# Nanobody designs against a response regulatory domain-containing protein

The target, a response regulatory domain-containing protein: MPTPRFKLCLLIDDNFIDNFVTRKILETGNFAEKIVVIQSAPEAIAKLQSKEIEPDVIFLDIRMPFMDGFEFLKEFDTLHLDDDKKIRIYMLSSSLDPVDFKLSSENKYITQFVHKPLTHKVLESLSA

The starting nanobody, numbered sequentially along its chain: QVQLVESGGGLVQPGGSLRLSCAASGITSGIIIMGWYRQAPGKQRELVARSYSDGSTDYADSVKGRFTISRDNDKSTVYLQMNSLKPEDTAVYYCNITQALAGRLVLRFSWGQGTQVTVSS

Every structure and every effect on binding described here comes from computation, not from experiment.

## 1. L105G, V106A and F109Y

With L105G, V106A and F109Y in its CDR3, the nanobody comes out far behind the starting design in the prediction. It finds no reliable pose. Originally, binder L105 and V106 both rest against target V122, while binder F109 nestles among target S104, S105 and I110 through F113. Shortening the two aliphatic side chains and adding a hydroxyl to the ring could each weaken this packing.

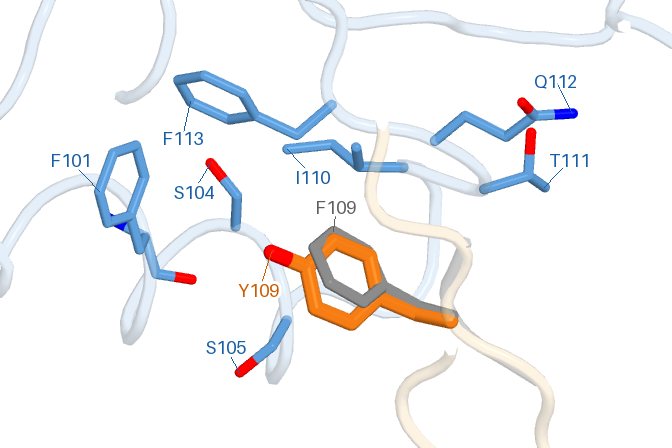
F109Y, laid onto the earlier pose near target S104, S105 and F113, with the old side chain gray, the new one orange and target residues blue. Only one of the repeated predictions is pictured each time, with dashes for its possible hydrogen bonds; the description keeps to bonds found in a majority of the models.

## 2. V106Y and F109R

Swapping in V106Y and F109R leaves this design far behind the start in the prediction. Its placement is uncertain. Binder V106 had covered target Q112, V114 and V122, where tyrosine needs more room. Arginine at binder 109 would bring charge into a site that held a nonpolar ring.

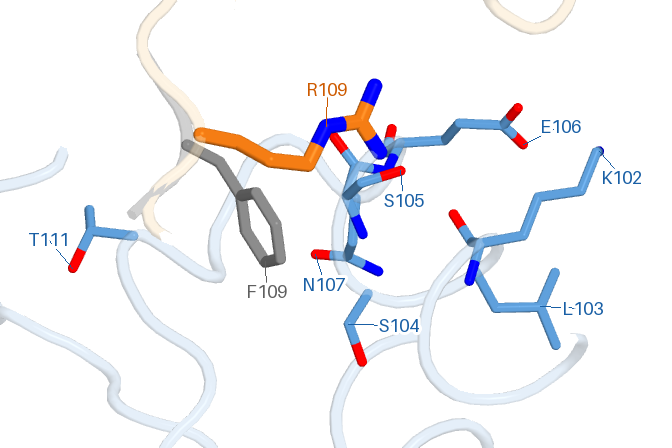
F109R, laid onto the earlier pose near target S104, S105, E106 and T111.

## 3. A102L, R104G and V106I

A102L, R104G and V106I together come out ahead in the prediction and become the working design. Binder A102 only grazed target V122, whereas leucine lies against both K121 and V122 on that helix. Binder 104 brushes target H115 as either arginine or glycine, and I106 keeps target Q112 and V122 but loses V114. Leucine's longer nonpolar reach is a plausible source of the gain, though it is not tested alone.

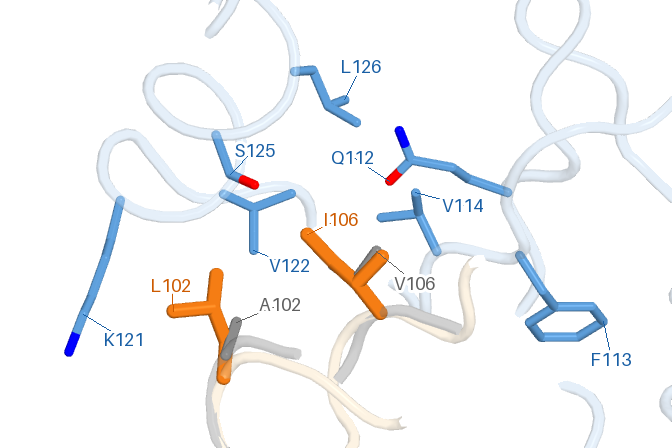
V106I and A102L beside target Q112, V114, K121 and V122.

## 4. G104L and I106F

The prediction puts G104L with I106F far behind the working design. No dependable pose emerges. Binder G104 had little contact with the target, but glycine may help the loop turn. Phenylalanine may also fit poorly where binder I106 met target Q112 and V122.

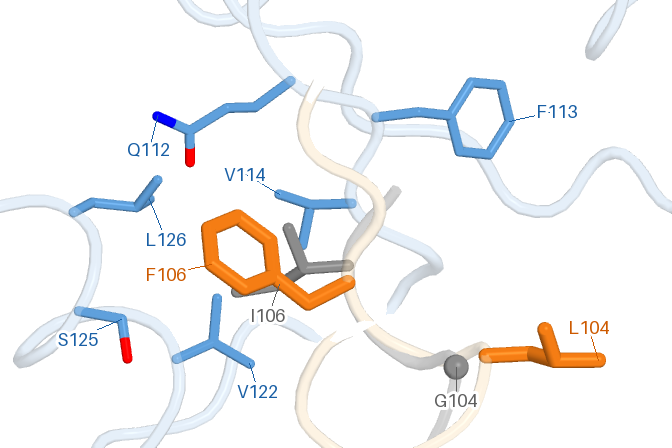
I106F and G104L, with target Q112, V114 and V122.

## 5. L102Q and L107V

Pairing L102Q with L107V also falls far behind in the prediction. The complex is too uncertain to read new contacts from. Binder L102 had leaned on target K121 and V122, and binder L107 on target F101 and F113, with a backbone hydrogen bond to F113. A polar glutamine and a shorter valine could each cost nonpolar contact.

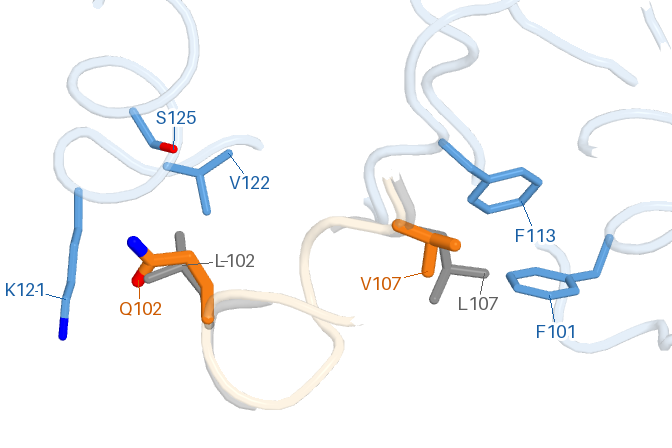
L107V and L102Q near target F101, F113, K121 and V122.

## 6. L105Y and F109V

The design carrying L105Y and F109V lands far behind in the prediction, with no settled pose. Binder L105 and F109 had hydrogen-bonded through their backbones to target H115 and T111, at opposite ends of a short strand pairing. Valine probably underfills the phenylalanine site, while tyrosine may not fit where leucine met target V122.

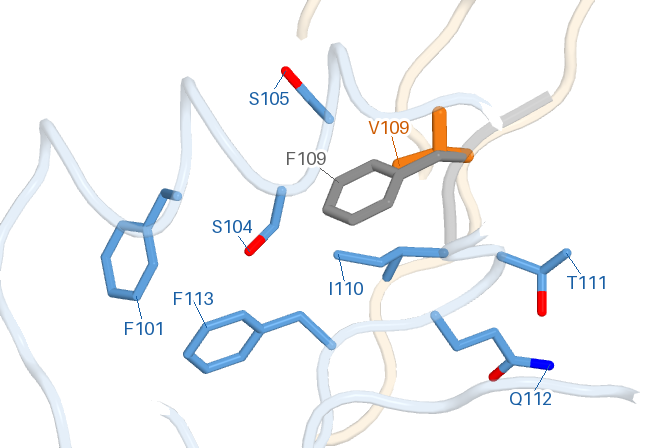
F109V, laid onto the earlier pose among target S104, S105, I110 and F113.

## 7. L102Q and L105T

L102Q and L105T come out behind the working design in the prediction. Binder Q102 still reaches target V122 but loses K121. Binder T105 retains the backbone bond to target H115 but gives up leucine's contact with V122. The strand pairing thus survives, and thinner nonpolar cover over the target helix may explain the setback.

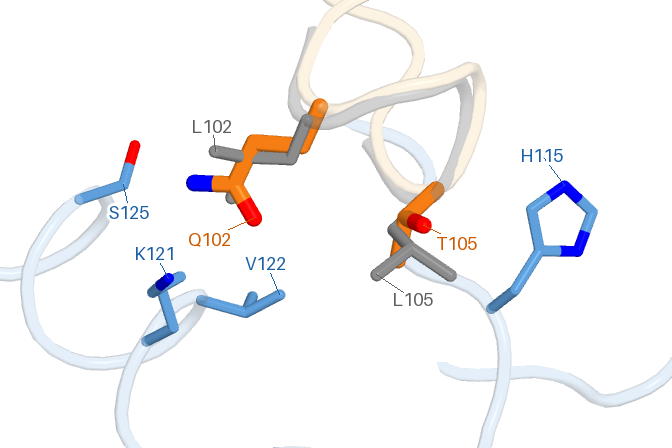
L105T and L102Q beside target H115, K121 and V122.

## 8. N96D and L105Y

Combining N96D with L105Y puts the nanobody far behind in the prediction. It cannot be placed with confidence. Binder N96 only skimmed target S105, so its contacts explain little. L105Y has now appeared in two designs that trail badly, suggesting that a ring is a poor substitute for leucine beside target V122, although both include another swap.

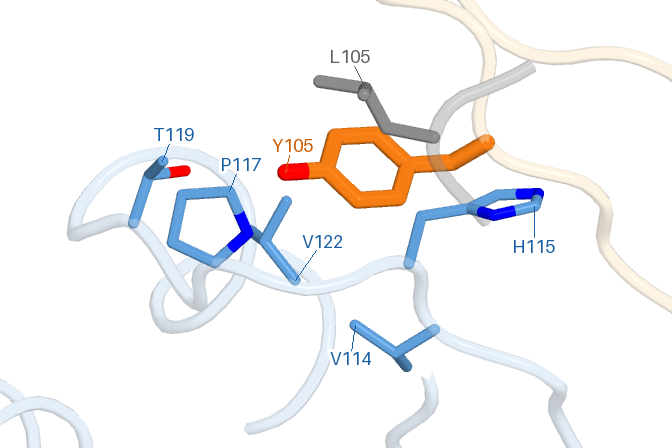
L105Y, laid onto the earlier pose near target H115, P117 and V122.

## 9. L105R and L107Y

With L105R and L107Y, the design moves ahead in the prediction and takes over as the working design. Binder R105 gives up target V122 but keeps the backbone pairing with H115 and adds hydrogen bonds to the backbone of target H115 and P117. Arginine's long, flexible side chain is well suited to reaching carbonyl oxygens.

Binder Y107 keeps target F101 and the backbone bond to F113, though it no longer packs against F113. Binder F109 gains target F101 and loses Q112. The new hydrogen bonds and the gathering of rings around target F101 could both contribute.

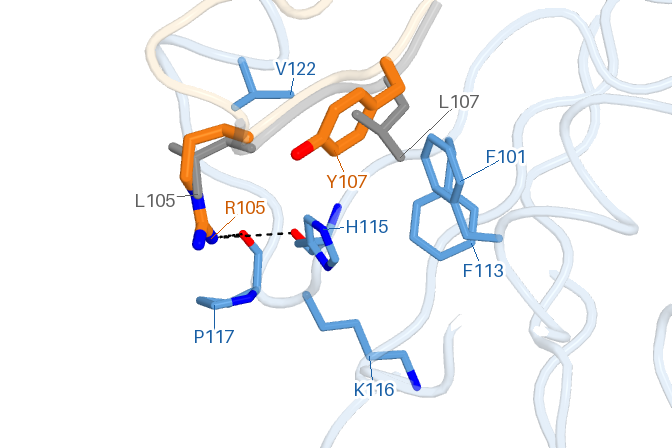
L105R and L107Y with target F101, F113, H115 and P117.

## 10. N96R and F109K

N96R plus F109K comes out far behind the new working design in the prediction. No trustworthy pose remains. Binder N96 was peripheral, but F109 sat among target F101, S104, S105, I110 and F113. Lysine probably cannot replace a flat, uncharged ring there.

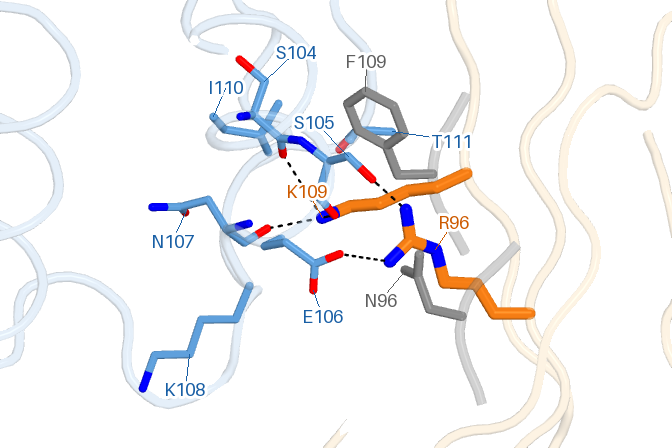
F109K and N96R near target S104, S105, E106 and I110.

## 11. I106V and F109V

After I106V and F109V, the prediction places the design far behind, without a clear pose. Valine at binder 106 already made contact with target Q112, V114 and V122 in the starting design. Suspicion therefore falls mainly on binder 109, where valine is probably too short to span target F101, I110 and F113.

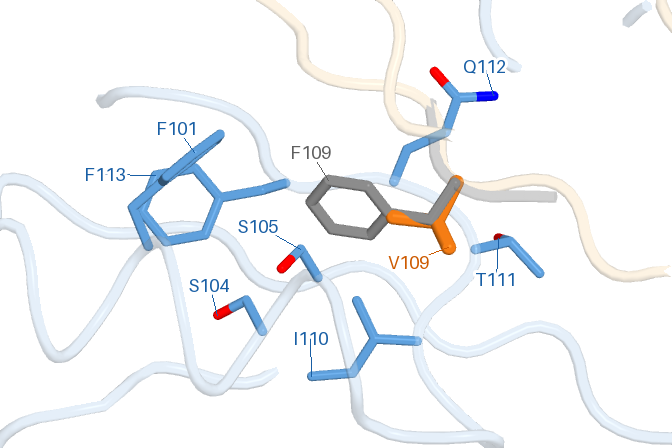
F109V among target F101, S105, I110 and F113.

## 12. Y107F and F109L

Y107F and F109L leave the nanobody far behind in the prediction. Its position on the target is unresolved. Both original binder rings touched target F101. One swap removes only a hydroxyl, while the other removes a ring, so F109L seems the likelier cause.

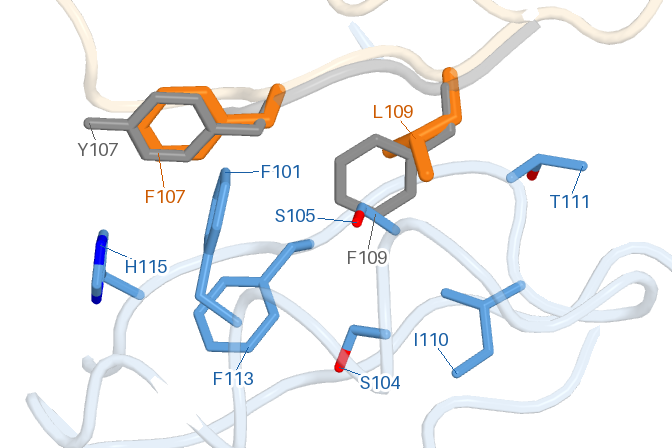
F109L and Y107F, laid onto the earlier pose near target F101, I110 and F113.

## 13. G104Y and F109I

The G104Y and F109I design finishes far behind in the prediction. Binder Y104, like glycine, just brushes target H115. Binder I109 keeps the backbone bond to target T111 and lies against S105, T111 and Q112, but loses F101, S104, I110 and F113. Binder Y37 also loses its hydrogen bond to target E106.

Binder I33 and Y107 pick up target F101 and F113, respectively, and binder N96 bonds to the backbone of target S105. These gains apparently do not compensate, suggesting that hydrophobicity at binder 109 is insufficient without the ring's size and shape.

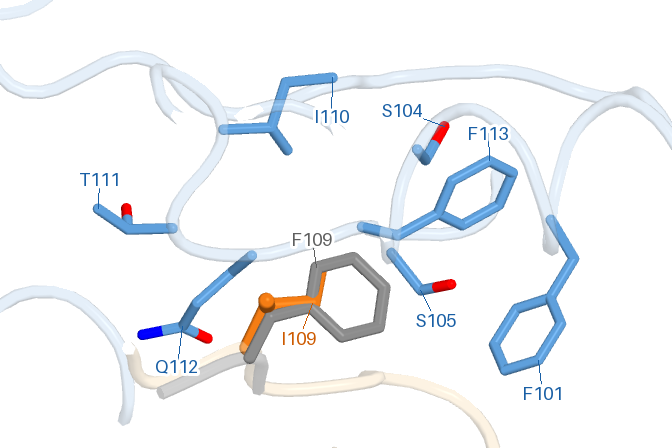
F109I beside target F101, S105, T111, Q112 and F113.

## 14. R105F and F109Q

R105F with F109Q comes out far behind in the prediction, and the nanobody adopts a different pose. Binder F105 rests on target P117 without arginine's hydrogen bonds. Binder Q109 leaves the phenylalanine site for target I17. Changing both ends of the paired strand probably removes what held it in register.

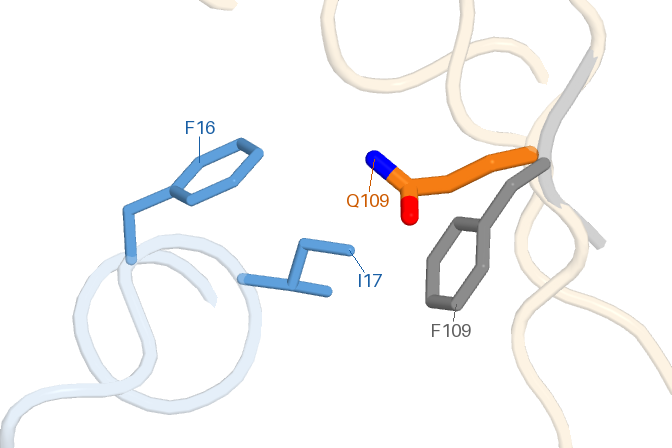
F109Q near target F16 and I17, with the old binder laid onto the new pose.

## 15. I106Y, Y107W and R108S

Three neighboring swaps, I106Y, Y107W and R108S, fall far behind in the prediction. Binder Y106 keeps target Q112 and V122, adds V114, S125 and L126, and hydrogen-bonds to S125. Binder W107 retains its earlier contacts and adds packing against target F113. Binder S108 only grazes target T111 and Q112, where arginine had lain against Q112. That loss or strain from the larger rings may matter, but the mostly richer contacts do not explain the result.

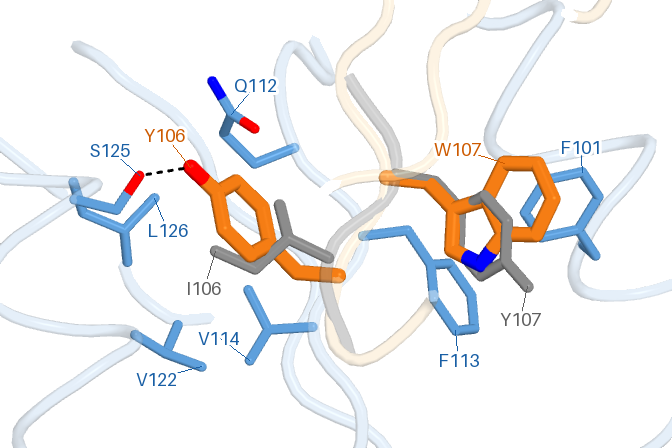
I106Y and Y107W with target F101, F113, V114, V122 and S125.

## 16. D58E and I106V

The prediction puts D58E and I106V ahead, and both are carried into the working design. In CDR2, binder D58 had no lasting target contact, while the longer E58 just reaches target K102. Its negative charge may offset the repulsion between that lysine and binder R50. Binder V106 regains target V114 while keeping Q112 and V122, so either swap could account for the gain.

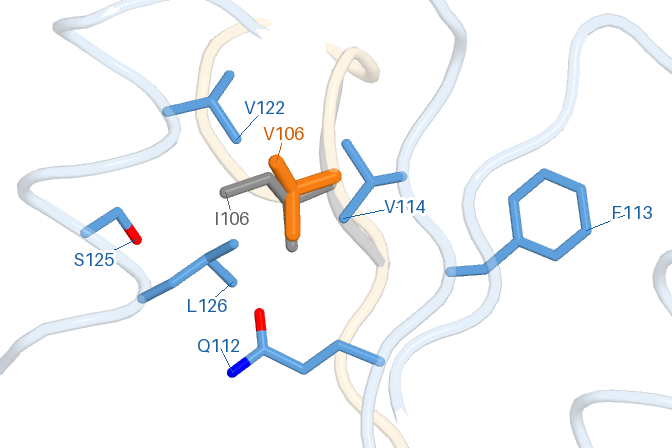
I106V against target Q112, V114 and V122.

## 17. E58T and F109L

With E58T and F109L, the design drops far behind in the prediction and lacks a reliable pose. Threonine removes the binder's negative charge near target K102. Leucine again replaces the ring that spanned target F101, I110 and F113, probably the greater loss given how light the E58 contact was.

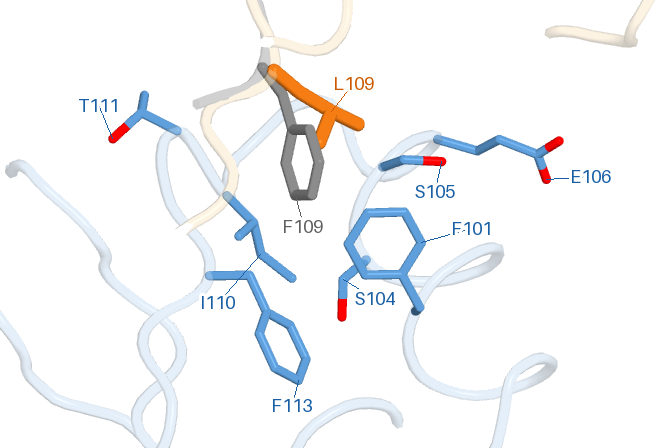
F109L, laid onto the earlier pose among target F101, S105, I110 and F113.

## 18. E58D and N96L

E58D and N96L come out behind the working design in the prediction. The shorter binder D58 loses touch with target K102, and binder L96 skims target S105 much as asparagine did. The unfavorable closeness of binder R50 to target K102 also disappears, so the contacts give no clear explanation.

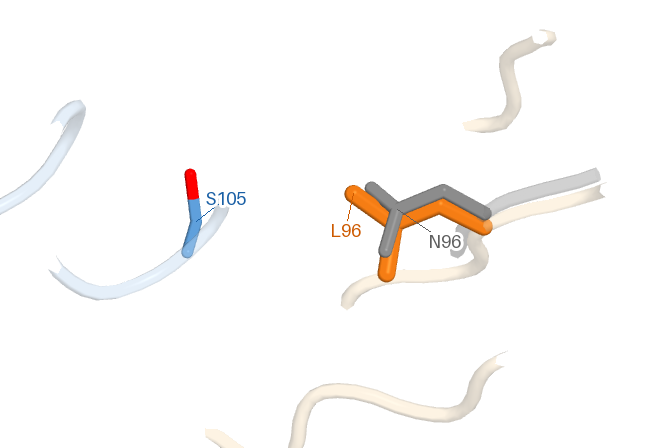
N96L beside target S105.

## What this target wants from a binder

Design 16 is the best overall and comes out far ahead of the start in the prediction, with moderate confidence in its modelled interface. It carries D58E, A102L, R104G, L105R and L107Y, with valine restored at 106.

Its sequence: QVQLVESGGGLVQPGGSLRLSCAASGITSGIIIMGWYRQAPGKQRELVARSYSDGSTEYADSVKGRFTISRDNDKSTVYLQMNSLKPEDTAVYYCNITQALLGGRVYRFSWGQGTQVTVSS

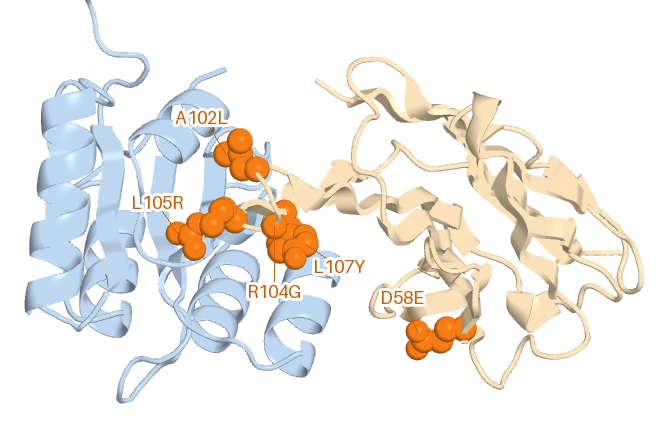
The final complex, with the target pale blue, the binder pale orange and side chains that differ from the start as orange spheres.

The predictions favor a CDR3 strand whose backbone pairs binder 105, 107 and 109 with target H115, F113 and T111. Phenylalanine at binder 109 appears to be the anchor: every design replacing it falls far behind, although each also carries another swap.

Along the rest of the loop, the favored design has leucine at 102 against target K121 and V122, glycine at 104, and arginine at 105 to reach the target backbone. A compact valine at 106 covers target V114 and V122, tyrosine at 107 meets target F101, and arginine at 108 lies along target Q112. Outside CDR3, binder Y37, R50 and W111 surround target E106, providing a hydrogen bond, a salt bridge and packing, though none is varied. Binder E58 may add a little charge complementarity near target K102.

The predictions argue against replacing binder F109, placing aromatic rings at 104, 105 or 106, and trading L102 for glutamine. All of these preferences are inferred from combined swaps, and added contacts alone do not ensure better predicted binding.